Biochemist: The target is the outer-membrane lipoprotein LolB from an unclassified Thiomonas.

Target sequence: MRSIDLTRRAAASLIVLALVGCATPRRVAVCPAAWSGRIAVTQGDAQHGLYGNFRLQLGKGGGSFDLLSPLGQTLAQARWNEARAQVDDGHGVREFASFEAMAQATIGLPLPRAALQDWVRGEPSAALPSTPLADGGFAQLGWDVRVEREAGRVRLLRASRATGEPARVSLVFDASCAQVK

Starting minibinder: SFRELIEEYIALYRQLVEAVDEDDKEVYLEQLEELERAGEEDPEDPAAEARLREKIPEAREELREARARR

A model of the two together, with the target as the first chain:
């Protein structure tokens, strides 16, 4: 547990480690406020799929999500705060009363805004009922969430709808955290 | 040229699909399929070649990391 990395985050974590500058692998257990990686969303038949690279930024009360093609072209941009959310996918801007409403309408997952921060860290929201799963994941909101970690950070997050029409959201995170812009 | 870069990038993605963990393959396969479709058309985005030049080194590093994890 103790290493030279403790000097960079000793107060923040007796177990959680470390702002690493350059060479030292490692040791940020949680990305600060931005994530990037790959996303795949499937629902029932092949009618609604979202595939691409993502950038996710979370701040106080709000956030943003960008979906990019493998060539780096922006396919969709979502933005939200405590009062509303919107998505621009090039066919116009759709507005929603909340992040939860946007998530329900776009990917079929009525995820409360606060729970997003927990799920991307591989944890269920403490404000909602959850059940541990045998594989180290959790069930929450009617979805089974599989989590795999590497070096203390979430590498894979895969949410599958437990009942009803099949649906799956898969996130494969980049090994390093995205830069906040 | 765009054609040369896109062919190199597709070849890297095929290697990535082979190298990543089985549980990750679904996500990479979907991106490979989209990339192969994009490679069949002339780009309408003049920045596409420049983005490929940035993406290829990132993909090579990702491939190296995936292989090292095995």
């Amino acid at each position: 547990m103790r290493s030279i990395d403790l000097t960079r985050r000793a107060a923040a974590s007796l177990i959680v480690l470390a702002l690493v500058g350059c060479a030292t692998p490692r040791r940020v257990a949680v990305c600060p406020a931005a994530w990037s990686g790959r996303i795949a969303v499937t629902q029932g038949d092949a009618q609604h799929g979202l595939y691409g690279n993502f950038r996710l930024q979370l701040g106080k009360g709000g956030g943003s999500f960008d979906l990019l093609s493998p060539l780096g072209q922006t396919l969709a941009q979502a933005r939200w705060n405590e009062a509303r959310a919107q998505v621009d996918d090039g066919h116009g801007v759709r507005e929603f009363a909340s992040f939860e409403a946007m998530a329900q309408a776009t990917i079929g997952l009525p995820l409360p805004r606060a729970a997003l921060q927990d799920w991307v860290r591989g944890e269920p929201s403490a404000a909602l009922p959850s059940t541990p799963l045998a594989d180290g994941g959790f069930a929450q909101l009617g979805w089974d969430v599989r989590v795999e970690r590497e070096a203390g950070r979430v590498r894979l997050l895969r949410a599958s709808r437990a009942t009803g029409e099949p649906a799956r959201v898969s996130l494969v995170f980049d090994a390093s955290c995205a830069q906040v812009k | 040229s765009f054609r040369e870069l896109i062919e190199e990038y597709i070849a890297l993605y095929r290697q990535l699909v082979e190298a990543v963990d089985e549980d990750d393959k679904e996500v990479y396969l979907e991106q490979l399929e989209e990339l192969e479709r994009a490679g069949e058309e002339d780009p309408e985005d003049p920045a596409a070649e420049a983005r490929l030049r940035e993406k290829i080194p990132e993909a090579r590093e990702e491939l190296r990391e995936a292989r090292a994890r095995r």

Every structure and binding outcome here is predicted, not measured.

The first mutant pairs D24L with A38M. Binder D24 salt-bridges target R155 and touches V172, while binder A38 grazes target L71. Is predicted binding raised, lowered or preserved?

Structural biologist: Raised greatly, making this the baseline. L24 packs against target R155 and V172, and M38 against P70 and L71. Added hydrophobic contact probably outweighs the lost salt bridges, though neither substitution can be credited alone.

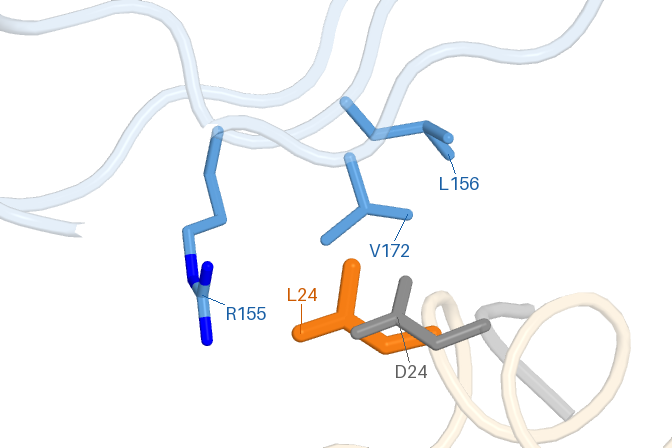
D24L near target R155, L156 and V172, with the old side chain gray, the new orange and target residues blue. Here and below, any dashes link polar atoms that lie close in one sampled model; the description keeps to bonds found in a majority of the models.

Biochemist: Next come L24E and D45E. L24 rests on target R155 and V172, and D45 on Q73. Good or bad for predicted binding?

Structural biologist: Neither, so the baseline stays. E24 keeps that packing and salt-bridges target R155, while E45 hydrogen-bonds to Q73. These gains may offset binder F2 and I6 leaving target L71.

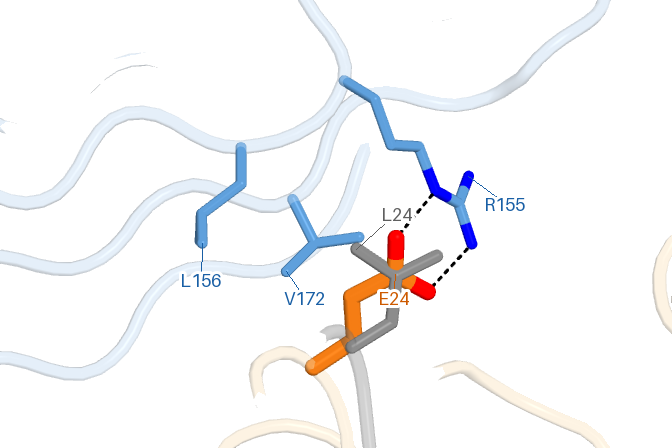
L24E beside target R155, L156 and V172.

Biochemist: Say we introduce K55T and E62D. K55 lies against target L71, and E62 salt-bridges R38. Predicted gain, loss or no real change?

Structural biologist: A large loss. T55 makes no steady contact. D62 keeps the bridge but sits near target D174, another negative charge. Either could be responsible.

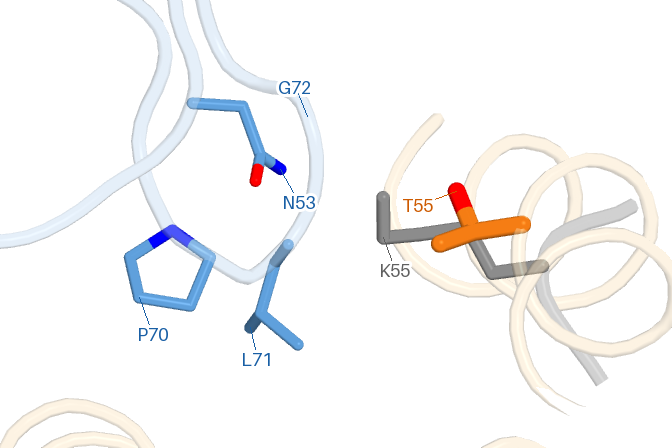
K55T with target N53, P70, L71 and G72.

Biochemist: Binder R51 contacts target G72 and Q73, hydrogen-bonding to the G72 backbone. Does R51Q raise, lower or preserve predicted binding?

Structural biologist: It lowers it. Q51 only brushes that loop and loses the hydrogen bond, presumably lacking arginine's reach.

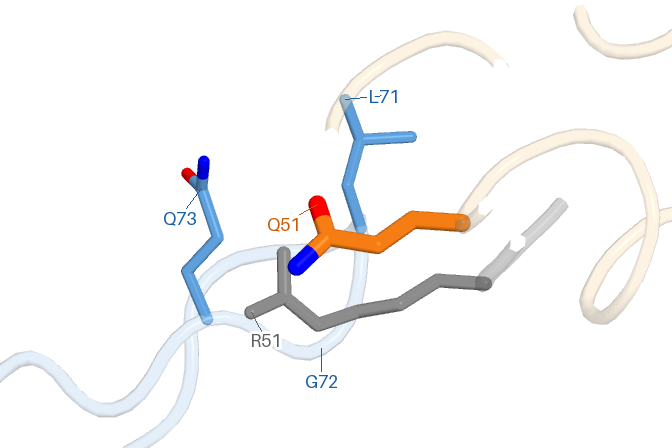
R51Q near target L71, G72 and Q73.

Biochemist: Binder I6 and K55 both touch target L71. Is I6V with K55V predicted to be good or bad?

Structural biologist: Very bad. Neither valine holds a steady contact, and binder F2 also leaves target L71. The shorter side chains probably leave that leucine poorly covered, though their effects can't be separated.

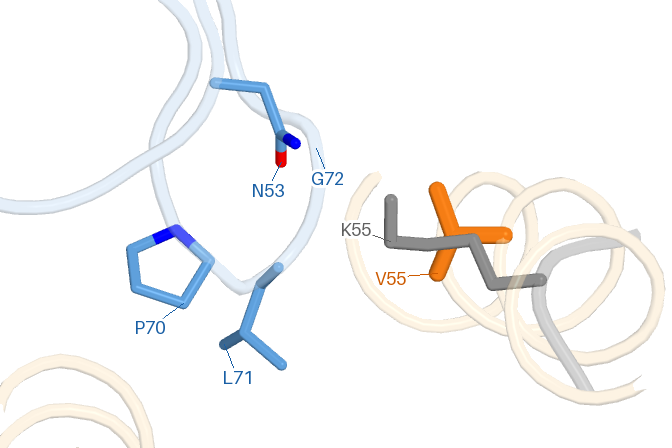
K55V with target N53, P70, L71 and G72.

Biochemist: Y28 lies against target R38 and hydrogen-bonds to it. With Y28K, is the prediction a gain, a loss or no real change?

Structural biologist: A heavy loss, and the pose shifts. K28 still touches target R38, but replaces an aromatic ring with a positive charge that likely repels it.

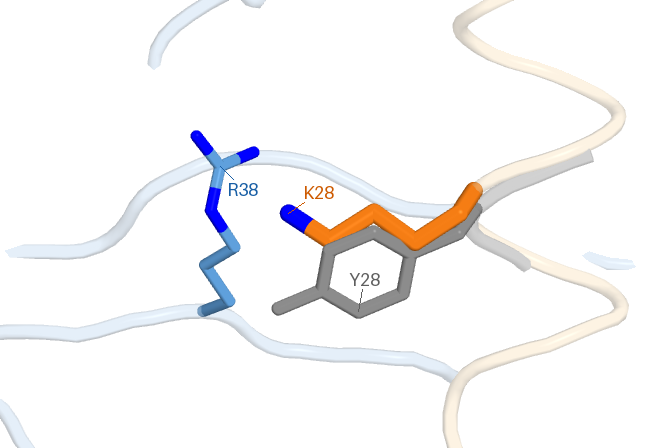
Y28K beside target R38, with the old binder overlaid on the new pose.

Biochemist: Does Y28R, replacing that same partner of target R38, raise, lower or preserve predicted binding?

Structural biologist: It lowers it sharply. R28 also puts positive charge against target R38 and loses the hydrogen bond, suggesting the same problem.

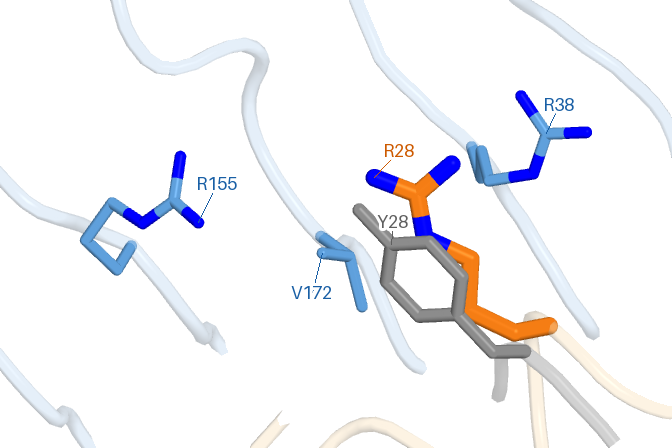
Y28R among target R38, R155 and V172.

Biochemist: Back to L24, which sits on target R155 and V172. Is L24K good or bad in the predictions?

Structural biologist: Bad. K24 keeps target V172 but loses R155. Leucine and glutamate both pack against that arginine, whereas lysine's charge probably keeps it away.

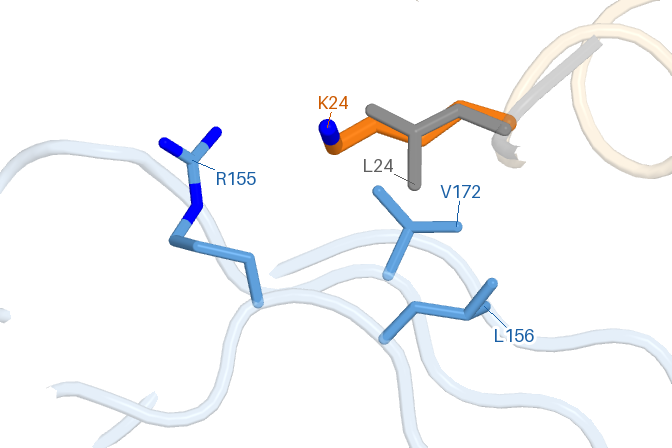
L24K near target R155, L156 and V172.

Biochemist: Suppose we combine D23N and E34M. D23 touches target E148 despite their like charges, and E34 rests on Y51 and P70. Predicted gain, loss or little change?

Structural biologist: A loss. N23 hydrogen-bonds to target E148 and the R158 backbone and touches L156, while M34 keeps the old packing. Those contacts don't explain the decline.

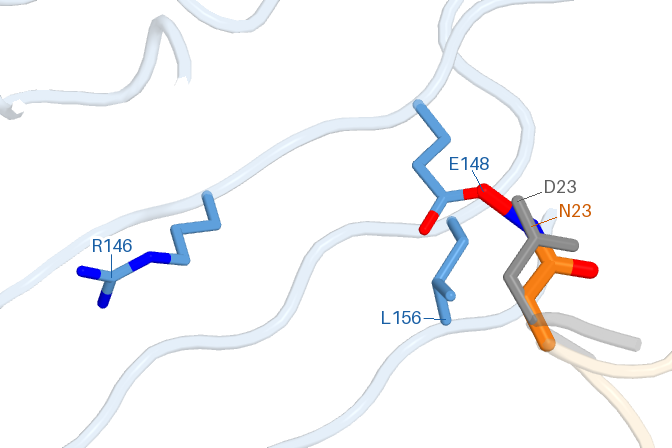
D23N with target R146, E148 and L156.

Biochemist: Y28W changes the ring that contacts and hydrogen-bonds to target R38. Is predicted binding raised, lowered or preserved?

Structural biologist: Preserved, and the baseline keeps tyrosine. W28 loses the hydrogen bond but packs on target R38 and V172. An uncharged aromatic face seems to matter more than the hydroxyl.

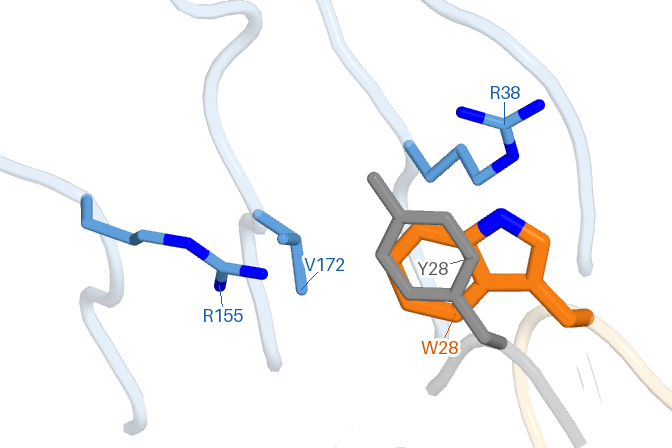
Y28W among target R38, R155 and V172.

Biochemist: Binder Y9 leans on target L71. Is Y9I good or bad for predicted binding?

Structural biologist: Decidedly bad. I9 has no steady contact, and binder F2 and I6 lose target L71 too. Hydrophobicity alone seems insufficient without the ring's reach.

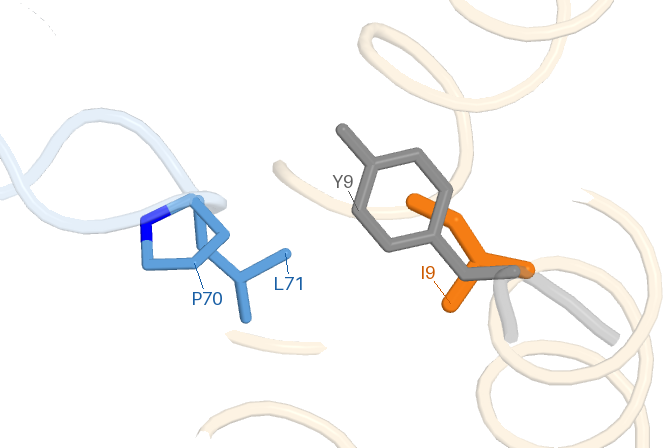
Y9I near target P70 and L71.

Biochemist: Q31 touches target R38 and G52, hydrogen-bonding to the G52 backbone. Say we make Q31N. Predicted gain, loss or no real change?

Structural biologist: A gain, and it becomes the baseline. N31 hydrogen-bonds to the target backbone at both I39 and G52. The shorter amide apparently fits those groups better.

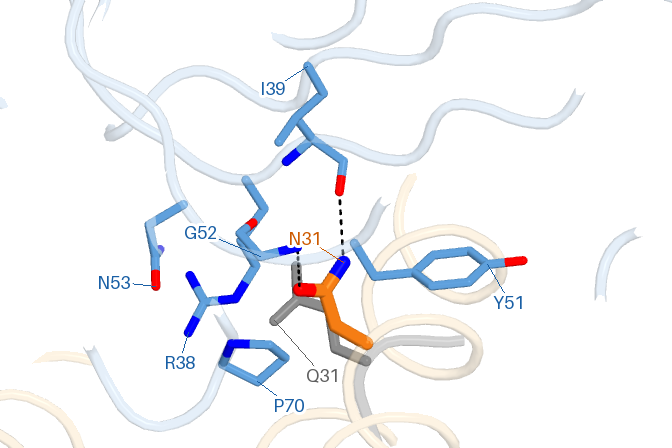
Q31N with target R38, I39, Y51, G52, N53 and P70.

Biochemist: Does N31Y, replacing the amide bonded to target I39 and G52, raise, lower or preserve predicted binding?

Structural biologist: It preserves it, so asparagine stays. Y31 hydrogen-bonds to target N53 and the P70 backbone, packing against both as well as R38 and G52. That broader contact may compensate for the lost bonds.

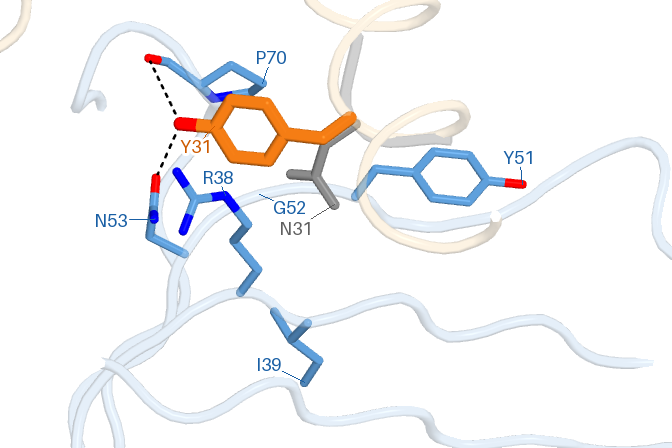
N31Y with target R38, I39, Y51, G52, N53 and P70.

Biochemist: In this baseline, neither F2 nor P57 steadily contacts the target. Is F2Y with P57A predicted to be good or bad?

Structural biologist: Good, and both carry forward. Y2 only skims target L71 and A57 has no steady contact, though binder Y9 gains L71 packing and a hydrogen bond to the P70 backbone. Removing a helical proline might help, but the cause is uncertain.

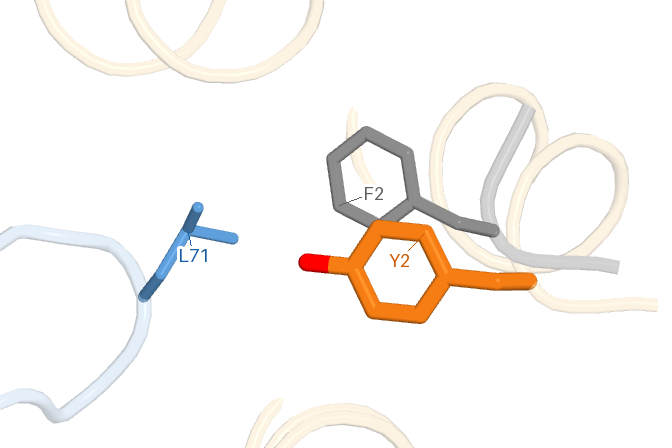
F2Y near target L71.

Biochemist: Suppose we pair L16P with K55L. L16 grazes target R38, while K55 now hydrogen-bonds to N53 and touches L71. Predicted gain, loss or no real change?

Structural biologist: A large loss, with no reliable binding arrangement emerging. Proline may disrupt the binder's first helix, and leucine cannot make lysine's hydrogen bond. Either or both could matter.

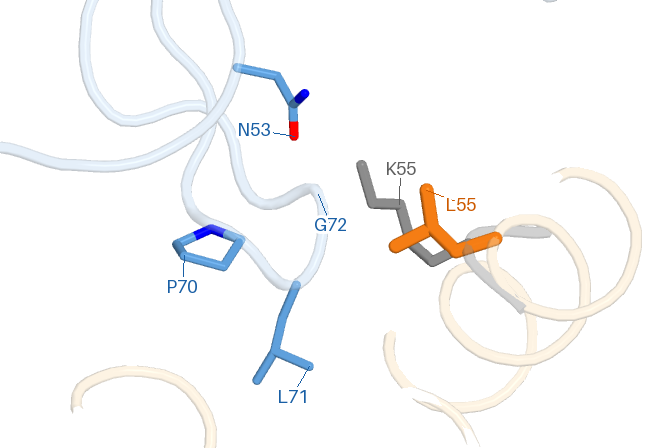
K55L near target N53, P70, L71 and G72, with the mutant overlaid on the earlier design's pose.

Biochemist: Which design comes out best?

Structural biologist: The one carrying F2Y, D24L, Q31N, A38M and P57A. It has a confidently modelled interface and is predicted to bind far better than the start.

Final sequence: SYRELIEEYIALYRQLVEAVDEDLKEVYLENLEELERMGEEDPEDPAAEARLREKIAEAREELREARARR

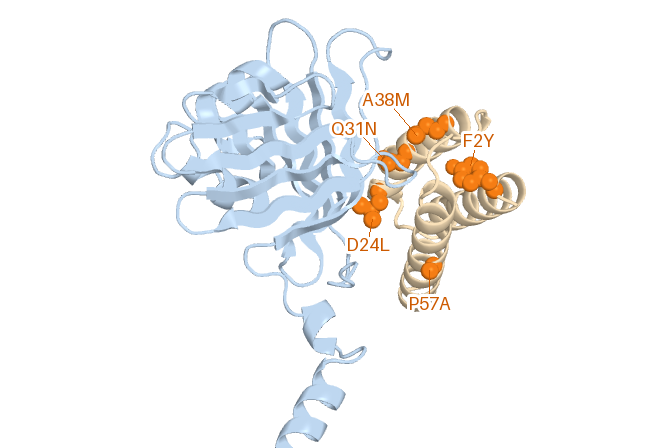
The final complex, with the target pale blue, the binder pale orange and side chains differing from the start as orange spheres.

Biochemist: What does this target want from a binder?

Structural biologist: The predictions favor enclosing the target's P70–L71 loop with sizeable side chains: binder I6, Y9, L35, M38 and K55, with a long arginine at 51 nearby. They favor an aromatic residue at binder position 28 against target R38, and leucine, or possibly glutamate, at 24 against target R155 and V172. At binder position 31, asparagine or tyrosine can hydrogen-bond to the target backbone. Binder E26, E30 and E62 pair with target arginines, though none is tested alone.

They disfavor positive charge at binder positions 24 and 28, and shorter side chains around target L71. Replacing binder K55 and putting proline at 16 also look risky, although those substitutions only appear in combination.